Minibinder design against a DUF5085 family protein

The target is a DUF5085 family protein from Lacticaseibacillus.

Target sequence: MIPIGKEQALHYRNVVSRYYQSDLAGLVDCFNEAMATVSAKYTPAGGFFYAIISDIRKTDHMLAQVFIPIVEDAAPDLPEEYRFQSYFQMLDLIAARALGKTKADFQAPLGALINYCADESLTPVTPPFFRTVVLDGKPYTDIYFGVVPDGYGKDMMVPLHSTDE

Starting binder sequence: DDDDFLYVLKAFQLFYYLMRKGPKEMPDDETIEFIAEISGKTPEEIKELYEKGEFTKKMIFKIMRKFVNQ

Every structure and binding outcome described here comes from computation, and none has been measured in an experiment.

1. The first candidate makes the substitution Gln13Arg in the binder's first helix, and the modelled interaction gets weaker. Gln13 hydrogen-bonds to the backbone of target Ile52 and lies against Ile52, Ile56 and Pro128. Arginine reaches target Met62 but gives up the hydrogen bond and Pro128. A long, charged side chain probably suits this largely nonpolar patch poorly. The starting design remains the current lead.

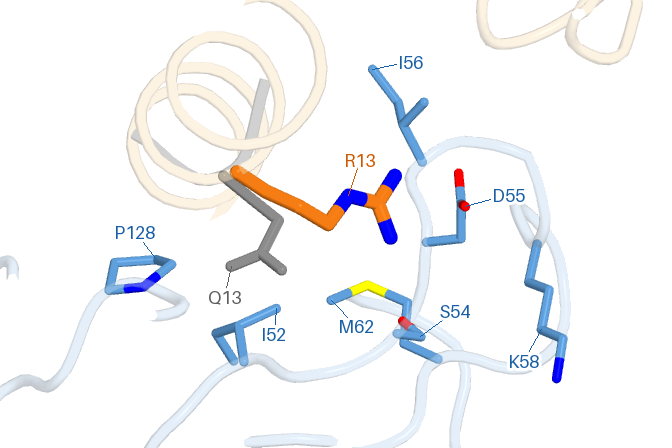
Binder Gln13Arg, with the old side chain in gray, the new one in orange, and target residues including Ile52, Ile56, Met62 and Pro128 in blue. Here and below, any dashes link polar atoms that lie close in one sampled model; some don't hold up in repeat predictions, and the text doesn't count them.

2. Asp4Glu, Val8Ala, Lys10Arg and Val68Ala together strengthen the modelled interaction. In the first helix, the longer Glu4 adds contact with target Thr102 and a hydrogen bond to the Lys103 backbone. Ala8 keeps target Phe106 but leaves Lys103, while Arg10 only grazes the target. In the fourth helix, Ala68 loosens the contact valine makes with target Leu110 and Gly111. The new hydrogen bond may help, but no substitution can be credited alone. All four pass into the current lead.

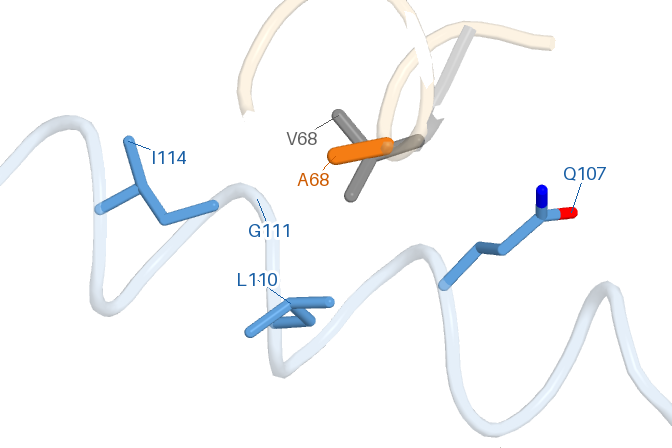
Binder Val68Ala beside target Gln107, Leu110, Gly111 and Ile114.

3. With Glu4Asp, Leu6Gly, Phe12Ile and Gln13Leu, all in the first helix, the modelled interaction is weaker. Asp4 keeps the glutamate's contacts, but Gly6 loses nearly all of the leucine's hold on target Leu24, Leu27 and Val28. Ile12 no longer reaches target Phe106 or Pro109, and Leu13 cannot hydrogen-bond to target Ile52. Glycine removes nonpolar surface and tends to destabilize helices, making it a plausible cause, though its effect is not isolated. The candidate is set aside.

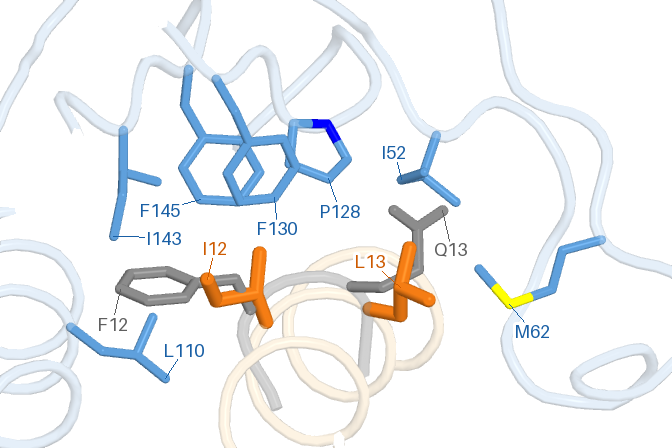
Binder Phe12Ile and Gln13Leu among target Ile52, Leu110, Pro128, Phe130, Ile143 and Phe145.

4. Combining Leu14Phe, Glu30Gln, Lys57Arg and Arg65Gln weakens the modelled interaction. Phe14 meets target Ile56 as leucine does, and Gln30, in the second helix, picks up target Arg57. In the binder's fourth helix, Arg57 retains the hydrogen bond to target Thr123 and the salt bridge to Asp150, adding a bond to the Leu122 backbone. Gln65 still bonds to target Asn115. Binder Tyr17 loses target Ile56, but otherwise the contacts do little to explain the decline. The current lead stands.

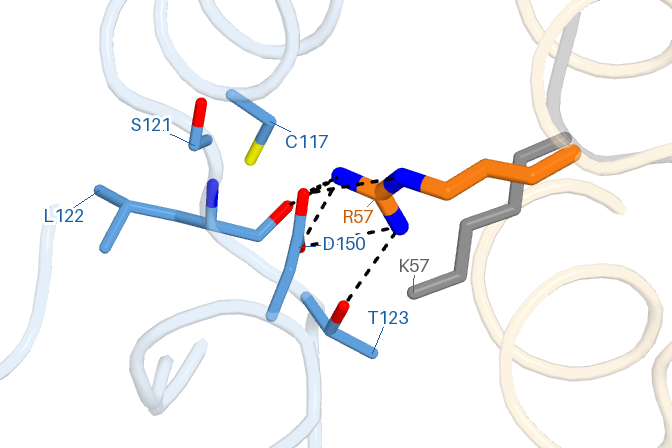
Binder Lys57Arg with target Leu122, Thr123 and Asp150.

5. Phe12Ile on its own makes the modelled interaction stronger. This first-helix position sits in a hydrophobic pocket formed by target Phe106, Leu110, Pro128, Phe130, Ile143 and Phe145. Isoleucine keeps all of these and gives up only Pro109, so the smaller, branched side chain may simply fit more comfortably than the ring. The result suggests that candidate 3 suffers from its other substitutions, or from the combination. Ile12 joins the current lead.

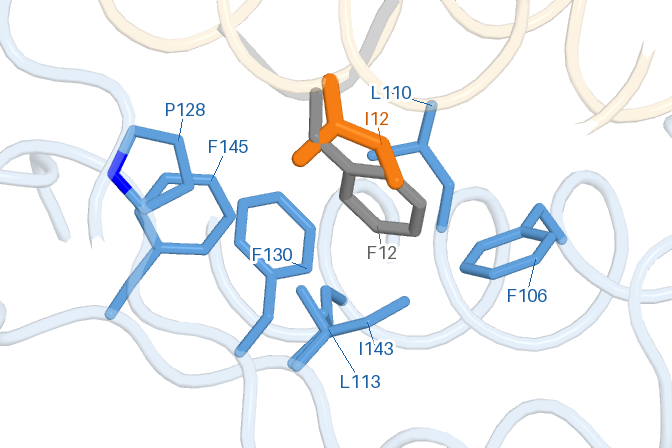
Binder Phe12Ile surrounded by target Phe106, Leu110, Pro128, Phe130, Ile143 and Phe145.

6. Ala8Val with Glu30Asn leaves the modelled interaction much weaker. Val8 touches target Lys103 as well as Phe106, while Asn30 loses the glutamate's hydrogen bond to target Thr59 and finds no lasting partner. Binder Phe15 also parts from target Leu110. Valine may crowd the first helix against the target, and asparagine may be too short to reach the Thr59 loop, but the two effects cannot be separated. Neither substitution is kept.

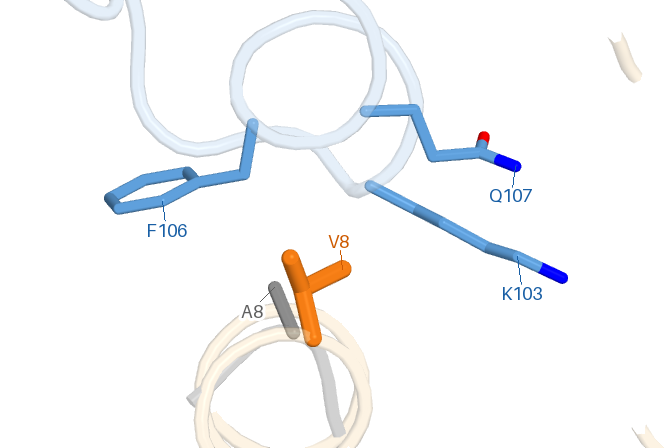
Binder Ala8Val next to target Lys103, Phe106 and Gln107.

7. The candidate carrying Ala11Val and Lys66Ala gives a stronger modelled interaction. Position 11 only brushes target Leu110 with either side chain, and position 66, in the fourth helix, has no consistent target contact. The gains appear elsewhere: binder Asp2 forms a salt bridge with target Lys101, and binder Phe5 meets that lysine and forms a backbone-to-backbone hydrogen bond with it. Some contacts lapse, including binder Leu9 with target Tyr50. The benefit may be indirect, through the seating of the first helix. Both substitutions enter the current lead.

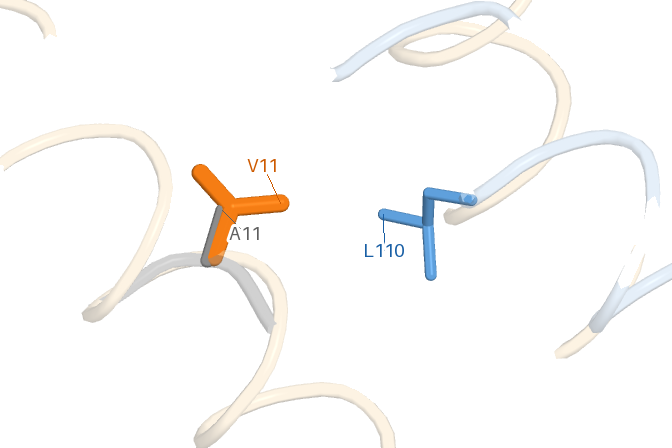
Binder Ala11Val near target Leu110.

8. Asp2Asn, near the binder's N-terminus, leaves the modelled interaction about the same. Both side chains rest against target Val28, and the salt bridge to target Lys101 becomes a hydrogen bond. A neutral polar partner apparently serves this lysine about as well as a charged one. The current lead keeps Asp2.

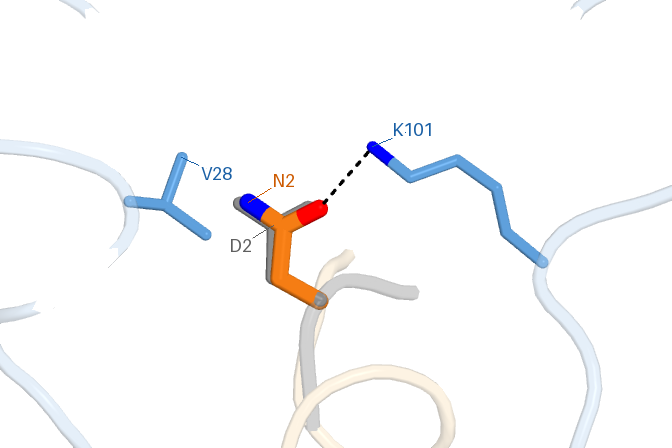
Binder Asp2Asn with target Val28 and Lys101.

9. Phe67Leu, in the fourth helix, weakens the modelled interaction sharply. The phenylalanine lies across target Lys103, Gln107 and Leu110 and makes a backbone hydrogen bond to Gln107, whereas leucine only skims Gln107. The links from binder Asp2 and Phe5 to target Lys101 also disappear. The broad ring probably spans a stretch of target helix that leucine cannot cover, so hydrophobicity alone seems insufficient. Phe67 stays.

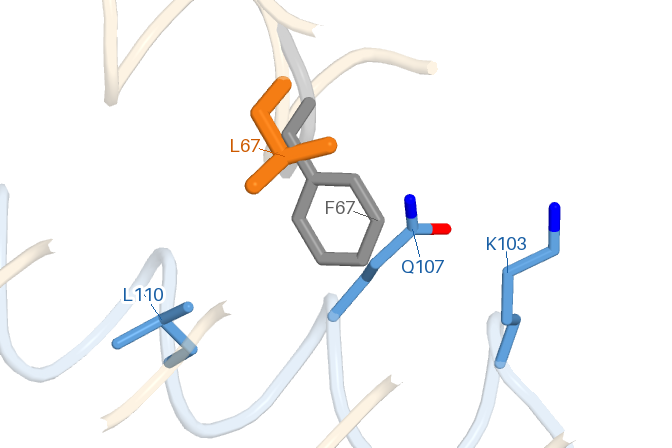
Binder Phe67Leu beside target Lys103, Gln107 and Leu110.

10. Tyr7Trp, Tyr16Val, Glu25Trp and Phe61Tyr come together, and the modelled interaction gets far weaker. Trp7 keeps target Lys103, and Trp25, in a binder loop, settles against target Arg57. Val16 gains target Phe145 but loses Val125 and Thr126, part of the loop that the tyrosine covers. Tyr61 trades target Ile114 for a hydrogen bond to the Leu122 backbone. Reduced coverage of the loop or of Ile114 could be responsible, though no substitution is tested separately. None is carried forward.

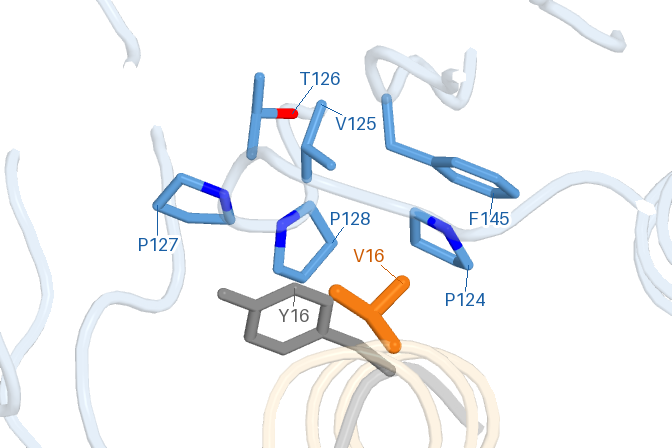
Binder Tyr16Val with target Pro124, Val125, Thr126, Pro127, Pro128 and Phe145.

11. After the single substitution Leu9Ala, the modelled interaction is much weaker. Leu9, in the first helix, contacts target Phe130. Alanine still does so and also meets target Ile52, so the local contacts alone do not explain the loss. Nearby, however, binder Asp2 and Phe5 lose their bonds to target Lys101, and binder Glu4 loses its bond to target Lys103. The leucine's bulk may hold the helix in the position those bonds require. Leu9 is retained.

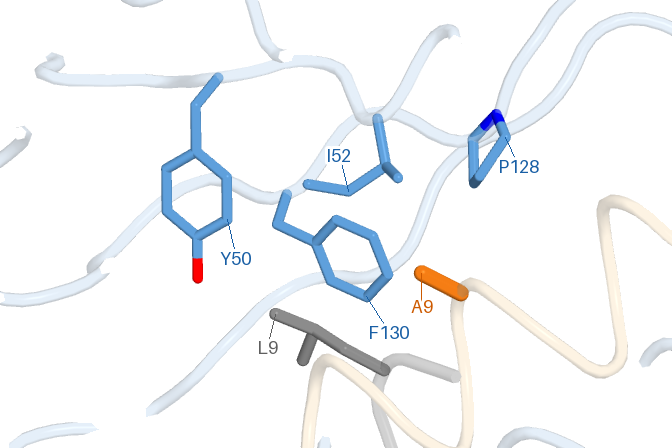
Binder Leu9Ala among target Tyr50, Ile52, Pro128 and Phe130.

12. Phe15Ser greatly weakens the modelled interaction. In the current lead, this first-helix ring sits against target Ile114, Pro124 and Phe145, bridging a helix and neighbouring strands. With serine, the binder cannot be placed reliably on the target, so no new contacts can be described. A small polar side chain presumably leaves this hydrophobic site unfilled, which points to Phe15 as an anchor. The candidate is dropped.

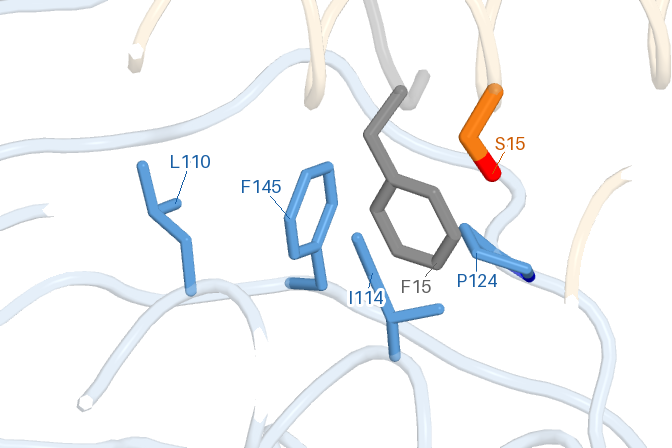
Binder Phe15Ser with target Leu110, Ile114, Pro124 and Phe145.

13. Pairing Gln13Leu with Ile60Val produces no appreciable change in the modelled interaction. Leu13 loses the hydrogen bond to the target Ile52 backbone but stays against Ile52, Ile56 and Pro128. Position 60, in the fourth helix, makes no persistent contact in either form. Read alongside candidate 1, this suggests that an uncharged side chain that fits the patch matters more than the hydrogen bond itself. The current lead is unchanged.

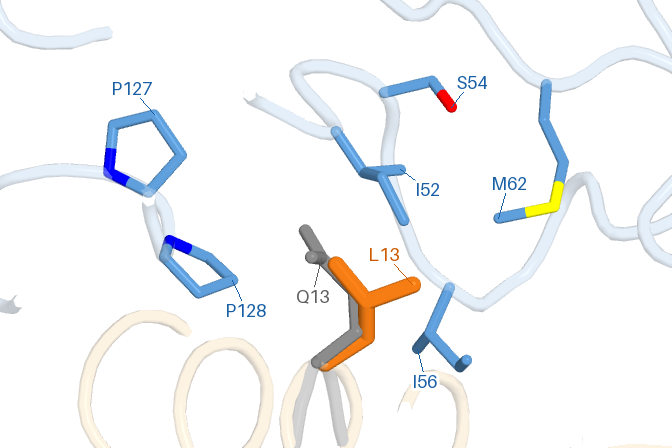
Binder Gln13Leu near target Ile52, Ser54, Ile56 and Pro128.

14. Glu4Asp, Ala8Val, Ile12Phe and Phe61Ile yield a weaker modelled interaction. The first three restore starting residues: Asp4 and Phe12 keep the same target partners as the residues they replace, and Val8 adds target Lys103. Ile61 holds target Ile114 and Ala118 but loses Cys117. The links from binder Asp2 and Phe5 to target Lys101 also go. Extra bulk at positions 8 and 12 may shift the first helix, consistent with candidates 5 and 6, although Ile61 could contribute. All four are discarded.

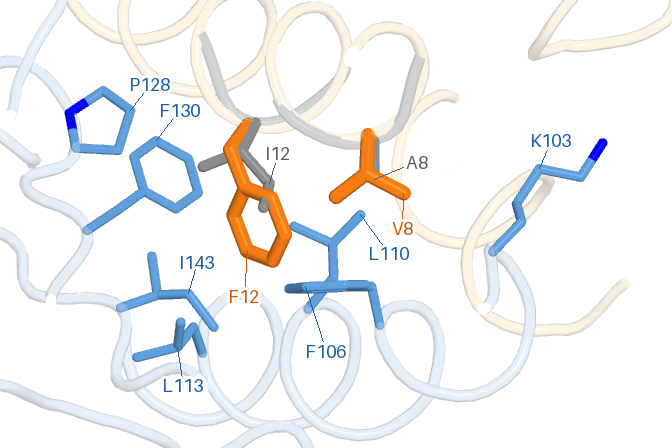
Binder Ile12Phe and Ala8Val among target Lys103, Phe106, Leu110, Pro128, Phe130 and Ile143.

15. With Phe5Trp and Glu25Asn, the modelled interaction becomes far weaker. Trp5 keeps target Val28 and Phe106 and reaches Phe31, but loses both the contact and the backbone hydrogen bond with Lys101. In the binder loop, position 25 gives up only a faint touch on target Arg57. The larger ring displacing the start of the first helix seems the likelier cause, though the pairing leaves this unproven. Neither substitution is adopted.

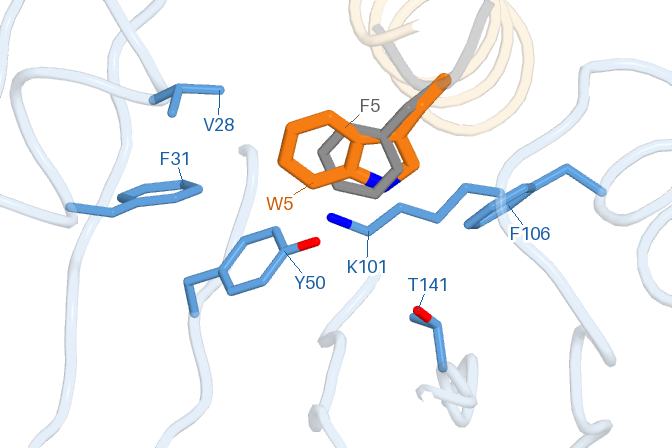
Binder Phe5Trp with target Val28, Phe31, Lys101 and Phe106.

16. Ala8Ile, Leu14Ala, Phe15Tyr and Tyr17Ile, all along the first helix, make the modelled interaction much weaker. The candidate has no dependable predicted placement, so only the old contacts are informative. Ala8 faces target Phe106, Phe15 occupies the hydrophobic site by target Phe145, Tyr17 lies against target Ile56 and Arg57, and Leu14 has no regular partner. Crowding at position 8, a buried hydroxyl at 15 and the loss of the ring at 17 are all possible causes. The current lead remains.

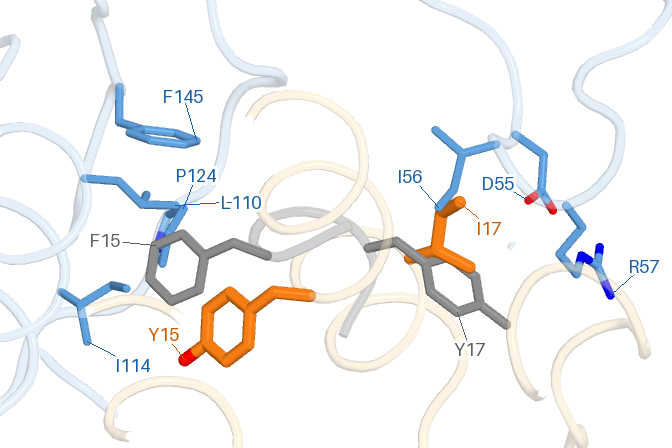
Binder Phe15Tyr and Tyr17Ile, laid onto the earlier design's pose, with target Ile56, Arg57, Ile114, Pro124 and Phe145.

17. Under Arg10His, the modelled interaction is essentially unchanged. Both side chains reach from the first helix to target Leu24, and histidine exchanges target Thr59 for Ile56. Binder Gln13 meanwhile moves its hydrogen bond from the backbone of target Ile52 to that of Ser54. These trades appear to balance, suggesting a fairly tolerant position. Arg10 is kept.

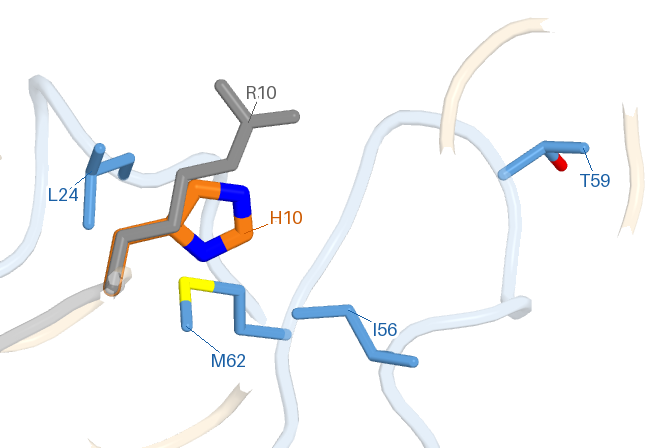
Binder Arg10His beside target Leu24, Ile56, Thr59 and Met62.

The best design overall is candidate 7, which carries Asp4Glu, Val8Ala, Lys10Arg, Ala11Val, Phe12Ile, Lys66Ala and Val68Ala. Its modelled interaction is far stronger than that of the starting design, and its interface is predicted with confidence.

Final binder sequence: DDDEFLYALRVIQLFYYLMRKGPKEMPDDETIEFIAEISGKTPEEIKELYEKGEFTKKMIFKIMRAFANQ

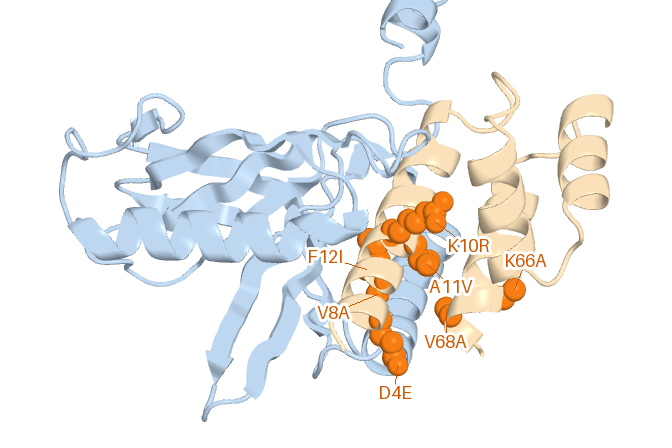
The whole final complex, with the target in pale blue, the binder in pale orange, and side chains that differ from the start as orange spheres.

Against this target, the predictions favor a first helix with a carefully sized hydrophobic face. Isoleucine is preferred to phenylalanine at binder position 12, in the pocket around target Phe106, Leu110 and Phe130. Position 9 needs leucine's bulk beside target Phe130, and position 15 a large nonpolar group such as phenylalanine against target Ile114, Pro124 and Phe145. Combined substitutions suggest, less firmly, keeping Phe5, Leu6, a small Ala8, and Tyr16 along the target's Val125 to Pro128 loop. In the fourth helix, the predictions favor the Phe67 ring against target Lys103, Gln107 and Leu110, while binder Phe61 and Met64 cover target Ile114.

Polar contacts surround this core in the best model. Binder Asp2, Glu4 and the Phe5 backbone engage target Lys101 to Lys103, Glu30 bonds to target Thr59, Lys57 to target Thr123 and Asp150, and Arg65 to target Asn115. Asparagine at binder position 2, histidine at 10 and leucine at 13 appear tolerated. The predictions argue against arginine at 13 and against shrinking Leu9, Phe15 or Phe67. More tentatively, they disfavor glycine at 6 and added bulk at positions 5 and 8.